# Designing a minibinder against NEURL4

The target was human Neuralized-like protein 4 (NEURL4).

Target sequence: TLEFLENHGKNILLSNGNRTATRVASYNQGIVVINQPLVPQLLVQVRIDFLNRQWTSSLVLGVITCAPERLNFPASACALKRAAWLLRGRGVFHNGLKICEKFGPNLDTCPEGTILGLRLDSSGGLHLHVNGVDQGVAVPDVPQPCHALVDLYGQCEQVTIVNP

Starting binder: SDALRLFIEARRIIEEGGDPEEALKKAKEAFELFIKEGNLEFAALTAVVIVRLLKKLGKDPEEIKKWIEIAIELAEKAGNKLLVRIARKLEKE

In silico complex, binder last:
């Protein structure tokens, strides 16, 4: 069963059988990681449950390829300098460096109720799904094993893992 | 869960500038369900929301004090230092 790991950002509370993550303070310290590595048959989906529009930036979505159970998370996902591929706004980032200016939709404008999905294809390409629609390959060859990561940053205060 | 859904609904009303009496009703319902489930962390967090709503509505200072004490007690029982800090900040607001 897909759940968020107990190792998470300091401002996160887990609920709903560890399938819901809520950021309860500040604008950061909101990194959560899915407990199972991505495999080609697995679509990991989260629904945006609650946004606080006082902030301009929103959640970051992506993968990490290092072991997540004992990883010391930084205040934000974009500060990860190793083993990270991230979607932020419209950009794609690898280890803190922007590698693509524009990929899919702007994550900073996704409304409450949006379902965001991540999966690997058979070639190791990382796909973003938005409300069930495949946005294409964001990262062409992600090392495995990797785990899906969500940073409940800024606007995004709650997400829930949902089944496809 | 019903508790989490009610909690989210109350927060949405607050964020959208809706009727704080409606938000308070939903928050109190969520609180009761979180207590019933033994979810001390979310019960404490919900009590914080209730305090802020009671202050906004200009409710009885004694009721507000009681809910602040509830929030602190639940946060301490949960052993969650972040929630204790959040709840104790209510005494200064």
């Amino acid at each position: 069963t897909l759940e968020f790991l107990e190792n998470h950002g300091k401002n996160i509370l887990l609920s709903n059988g560890n399938r819901t993550a809520t950021r309860v303070a500040s604008y950061n310290q909101g990194i959560v990681v899915i407990n199972q590595p991505l495999v080609p048959q697995l679509l990991v989906q989260v629904r945006i449950d609650f946004l606080n529009r006082q902030w301009t930036s929103s959640l970051v979505l992506g993968v990490i390829t290092c072991a997540p159970e004992r990883l010391n998370f930084p205040a934000s996902a974009c500060a990860l300098k190793r083993a990270a591929w991230l979607l932020r706004g419209r950009g794609v980032f690898h280890n803190g460096l922007k590698i693509c200016e524009k990929f899919g939709p702007n994550l900073d404008t996704c409304p409450e109720g949006t379902i965001l999905g991540l999966r690997l294809d058979s070639s190791g390409g990382l796909h973003l799904h938005v409300n069930g629609v495949d946005q294409g390959v964001a990262v062409p060859d992600v090392p495995q094993p990797c785990h899906a990561l969500v940073d409940l940053y800024g606007q995004c205060e709650q997400v829930t893992i949902v089944n496809p | 869960s019903d508790a989490l859904r009610l909690f989210i609904e109350a927060r949405r009303i607050i964020e959208e500038g809706g009727d704080p009496e409606e938000a308070l009703k939903k928050a109190k319902e969520a609180f009761e369900l979180f207590i019933k489930e033994g979810n001390l962390e979310f019960a404490a967090l919900t009590a914080v929301v209730i305090v802020r709503l009671l202050k906004k509505l200009g409710k009885d200072p004694e009721e507000i004090k009681k809910w602040i004490e509830i929030a602190i007690e639940l946060a301490e029982k949960a052993g969650n230092k972040l929630l204790v800090r959040i709840a104790r900040k209510l005494e200064k607001e």

All structures and changes in binding were computed, not measured in the laboratory.

## Variant 1

Under I8F, L45W and R52E, predicted binding was worse. Binder I8 had rested against target Q158, and binder L45 against target V24. The variant could not be placed reliably, so contacts offered no explanation. The starting binder remained the parent sequence.

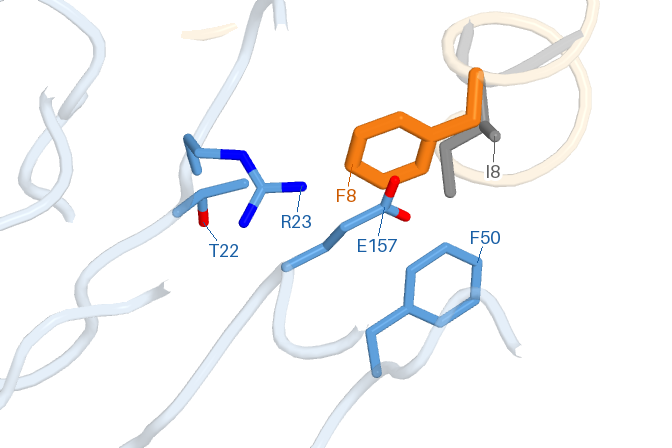
I8F near target T22, F50 and E157, with the old binder overlaid on the new pose (old side chain gray, new orange, target blue). Dashes in these pictures mark polar contacts in a single prediction; the description keeps to bonds found in a majority of the models.

## Variant 2

With I8L, F42W and R85E, the modelled complex seemed slightly more tightly bound. Binder position 8, in helix 1, moved from target Q158 to F50, a plausible partner for leucine. In helix 3, W42 kept target L13 and exchanged S15 for T22. This became the parent sequence.

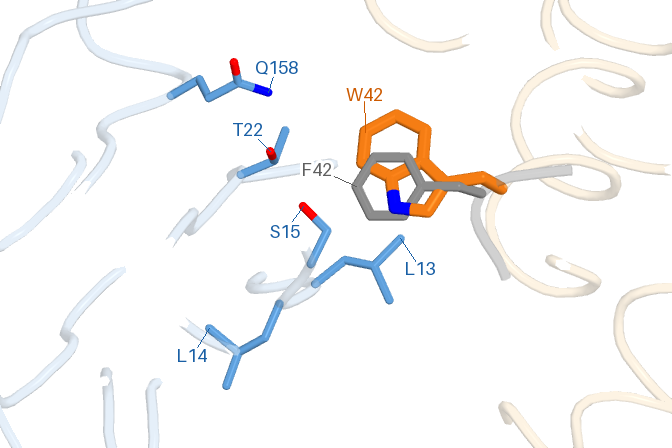
F42W beside target L13, S15 and T22.

## Variant 3

R11F, R12W and L82H brought a large loss in predicted affinity and were discarded. Binder R11 and R12 had formed salt bridges with target E157 and E112, respectively. Aromatic rings cannot replace those charges, a possible cause, though no dependable pose emerged.

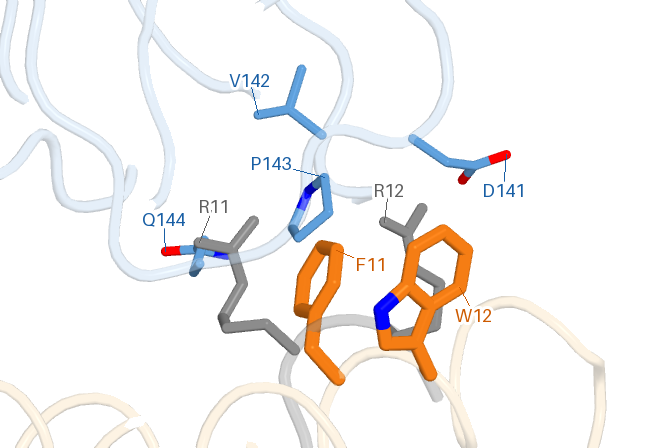
R11F and R12W near target D141 to Q144, with the old binder overlaid on the new pose.

## Variant 4

Under R12H, E16Q and W42S, predicted binding was far worse, and the parent sequence stood. The binder's placement became uncertain, perhaps because it lost both the arginine paired with target E112 and the ring covering target L13 and T22.

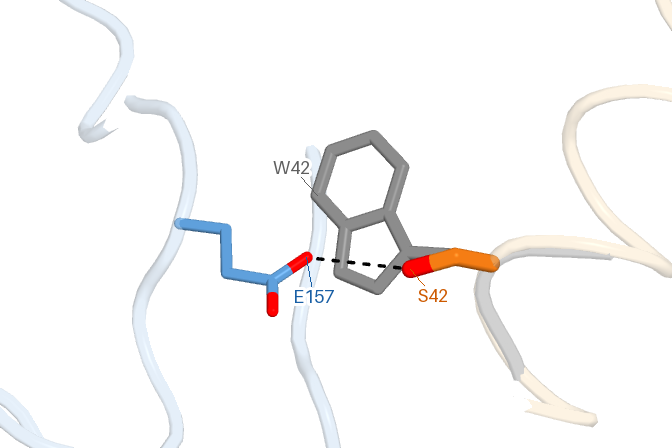
W42S near target E157, with the old binder overlaid on the new pose.

## Variant 5

With L8F, W42F, L45F, R52E and L82Y, the modelled complex seemed more tightly bound, and all five were kept. The pose shifted: binder F8 met target T22, F50 and E157, while binder F42 and F45 both lay against target L13 and V24. Broader hydrophobic contact may have outweighed the lost salt bridges of binder R11 and R12. Because F8 and E52 were tolerated here, L45W became the likeliest culprit in variant 1.

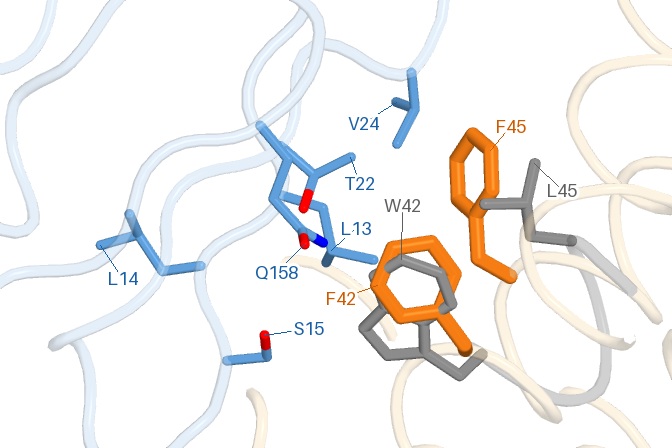
W42F and L45F beside target L13, T22 and V24.

## Variant 6

E41T, Y82L and E85R gave a large loss in computed affinity and were dropped. Binder E41 had leaned on target S15, whereas Y82 only grazed the target and E85 made no lasting contact. Threonine may have been too short, but there was no reliable pose to inspect.

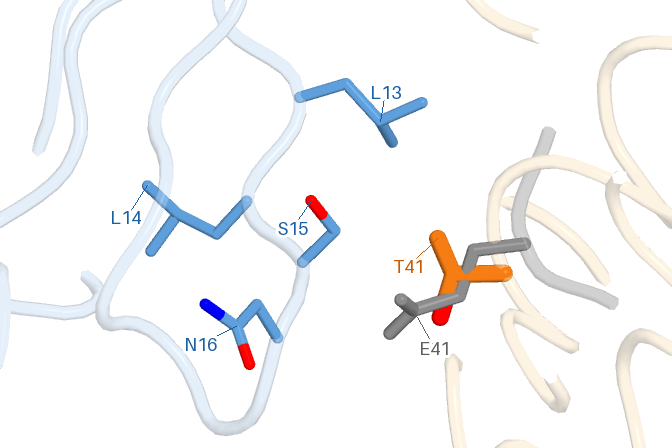
E41T beside target L13, S15 and N16.

## Variant 7

Under L4Y, Y82L and E85R, predicted binding was better, giving a new parent sequence. Binder Y4 kept leucine's contact with target F50, reached Q158 and hydrogen-bonded to S15. The other substitutions made no stable contact and also appeared in variant 6, suggesting that L4Y helped here and E41T hurt there.

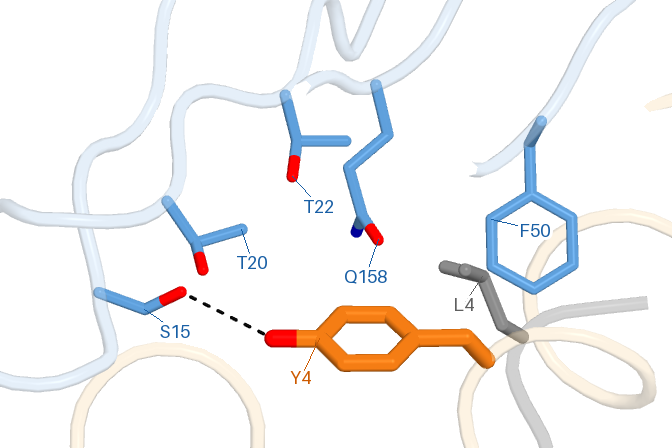
L4Y beside target S15, F50 and Q158.

## Variant 8

With Y4F, R5Y, L82W, R85E and I86L, the modelled complex seemed far more tightly bound. Binder F4 held target F50 and Q158 without tyrosine's hydrogen bond, while binder position 5 gave up a salt bridge to target E112. In helix 5, W82 reached target L13, possibly burying more hydrophobic surface. All five were carried forward, their separate contributions unresolved.

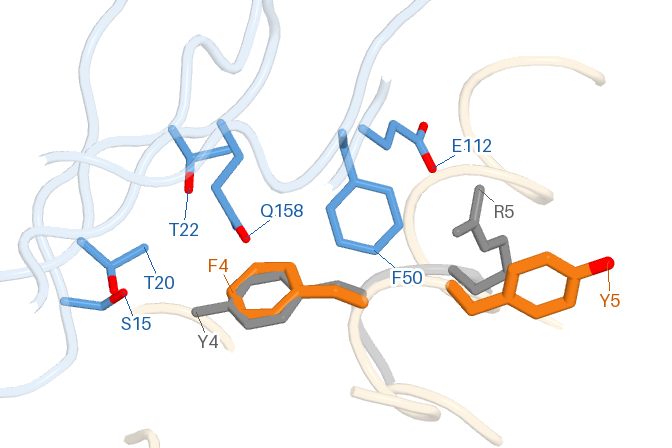
Y4F and R5Y beside target F50, E112 and Q158.

## Variant 9

S1Q, Y5W, E41H and N80M produced a large loss in predicted affinity and were set aside. Binder E41 had lain against target L13 and S15, while the other three only brushed the surface. That cast suspicion on E41H, although the new pose was unreliable.

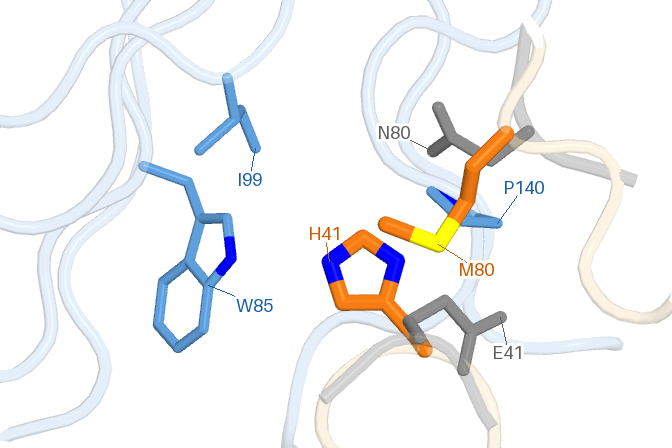
E41H and N80M near target W85, I99 and P140, with the old binder overlaid on the new pose.

## Variant 10

Under Y5R, E16R and L83I, predicted binding was worse, and the parent sequence stayed. Binder I83 still touched target L13, but binder E41 lost target S15, and binder E15 approached the similarly negative target E157. Isoleucine branches closer to the backbone than leucine and may have disturbed the fit.

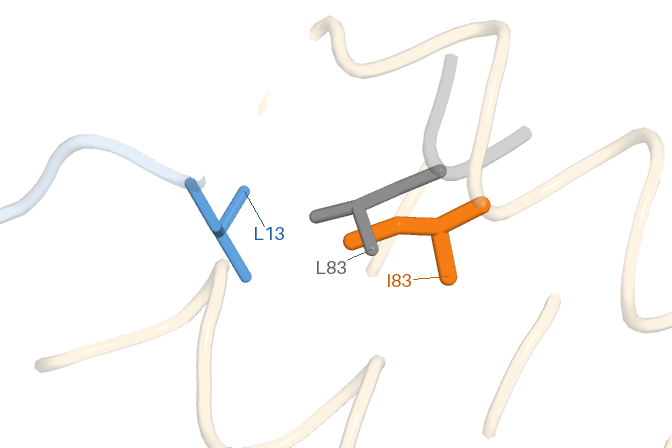
L83I beside target L13.

## Variant 11

With Y5I, F8Y and E41W, the modelled complex seemed far more loosely bound, so none was kept. Binder F8 had nestled among target T22, F50 and E157, where an added hydroxyl might fit poorly. Replacing binder E41 with bulky tryptophan was also suspect, and no trustworthy pose distinguished these possibilities.

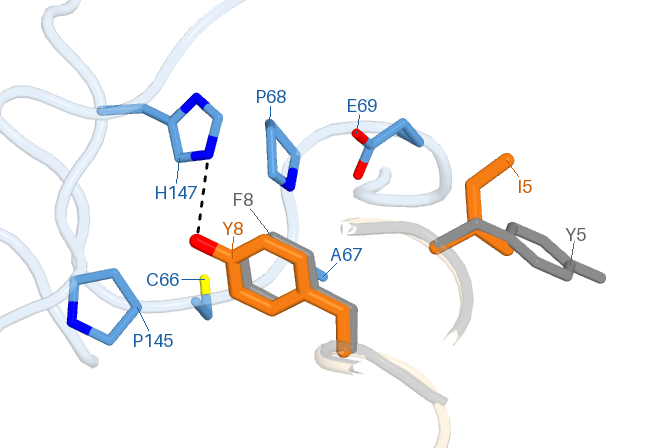
F8Y and Y5I near target C66 to E69, P145 and H147, with the old binder overlaid on the new pose.

## Variant 12

Y5R, K81R and E85D left computed affinity about the same and were not adopted. Either residue at binder position 5 merely skimmed target F50, and the two helix 5 substitutions preserved charge at positions without persistent target contact.

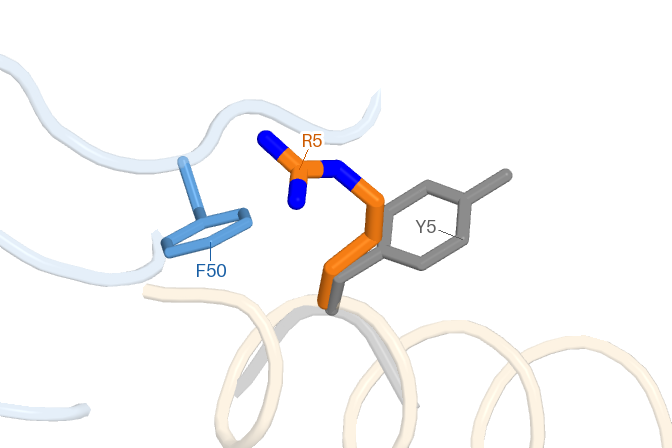
Y5R beside target F50.

## Variant 13

Under Y5R, E16R, V48I and V49M, predicted binding was slightly better, and this became the parent sequence. Contacts did not explain the gain: binder R5 grazed target F50, and the others had no consistent target partner. Tolerance of Y5R and E16R here pointed toward L83I as the problem in variant 10.

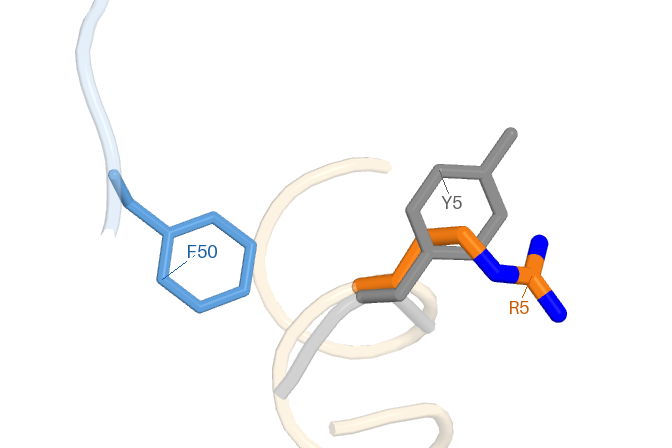
Y5R beside target F50.

## Variant 14

With A27M and I48V, the modelled complex seemed about as tightly bound, and the parent sequence was retained. Neither position, in helices 2 and 3 respectively, steadily engaged the target. Binder R11 switched a hydrogen bond from the backbone of target R23 to that of V24, apparently at little cost.

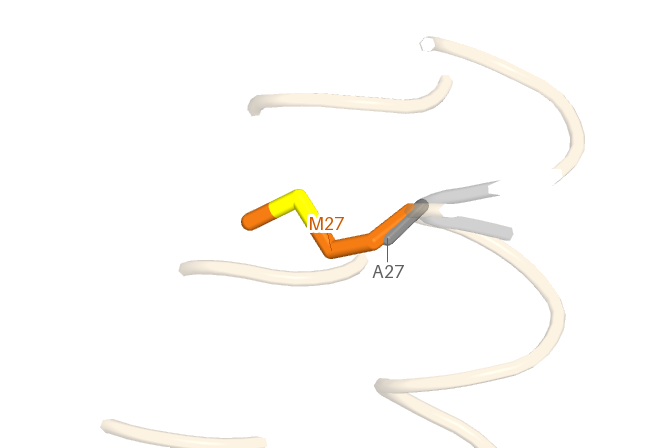
A27M, with no target residue close enough to draw.

## Variant 15

I48V and K81R made no appreciable change in predicted affinity and were not kept. Neither position held a target contact. Binder W82 lost touch with target L13 while binder R5 settled against target F50, suggesting that the former contact was dispensable or compensated.

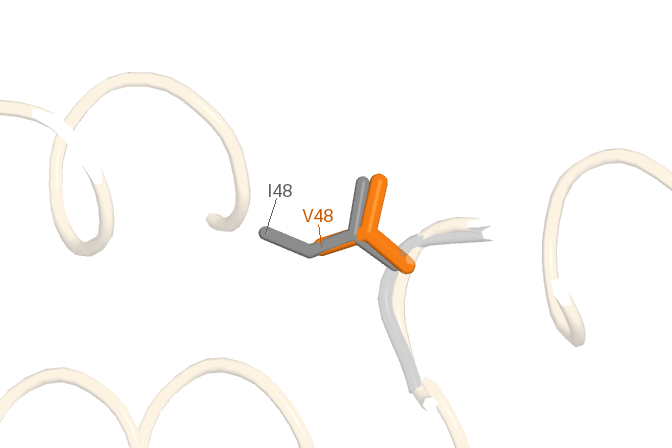
I48V, with no target residue close enough to draw.

## Variant 16

Under N39E, predicted binding was far worse, and the parent sequence stood. This binder loop residue went from brushing target S15 to hydrogen-bonding with the backbone of target N16. Meanwhile, binder R11, E41 and W82 lost contacts with target S26, S15 and L13, respectively. The longer, charged side chain may have made its bond at the expense of the surrounding fit.

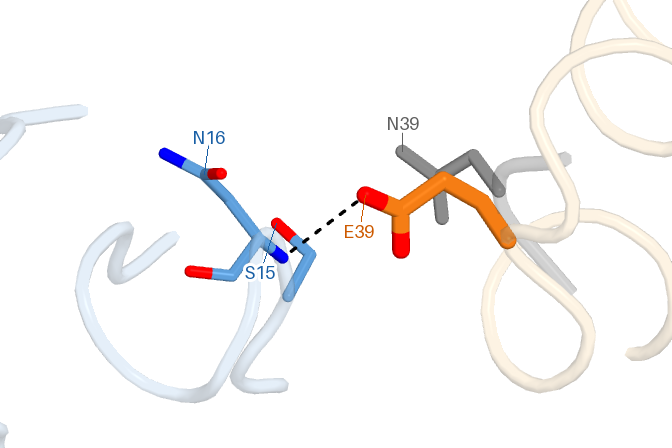
N39E beside target S15 and N16.

## Variant 17

With F4A, the modelled complex seemed far more loosely bound, and the substitution was rejected. Binder F4 had covered target F50 and Q158, whereas alanine scarcely reached Q158. Binder R11 also lost its salt bridge to target E157, and a new one between binder R5 and target E112 did not compensate. The ring probably anchored helix 1.

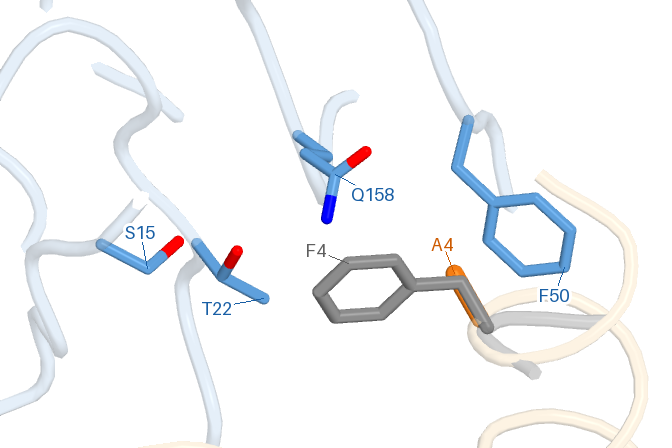
F4A beside target F50 and Q158.

## What the predictions favored

Variant 13 was the best overall, with a confidently modelled interface and far better predicted binding than the starting binder.

Final sequence: SDAFRLFFEARRIIERGGDPEEALKKAKEAFELFIKEGNLEFAAFTAIMIVELLKKLGKDPEEIKKWIEIAIELAEKAGNKWLVELARKLEKE

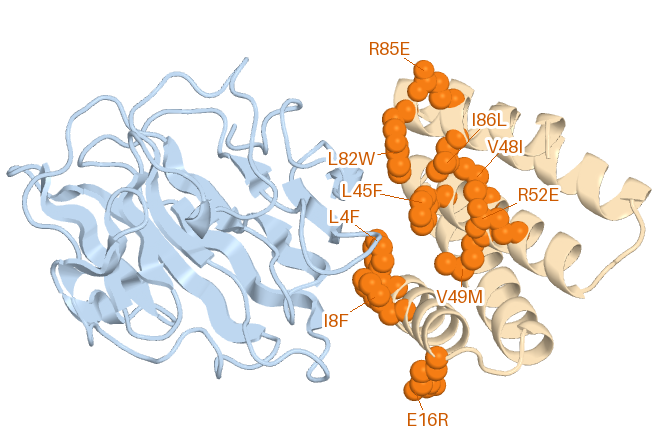
The final complex, with the target pale blue, the binder pale orange and side chains that differ from the start as orange spheres.

The predictions favored aromatic rings on two target patches. Binder F4 and F8 covered target F50 and nearby T22, E157 and Q158, while binder F42 and F45 covered target L13 and V24. Binder W82 and L83 added hydrophobic contact with target L13. Of these positions, only 4 was tested alone.

Around that core, the favored binder kept long, charged side chains: R11 and R12 paired with target E157, R11 hydrogen-bonded to the target backbone, and E41 rested against target L13 and S15.

The predictions argued most directly against alanine at binder position 4 and glutamate at 39. Less certainly, because other substitutions accompanied them, they disfavored replacing binder R11, R12 or E41, or introducing Y8, S42, W45 or I83.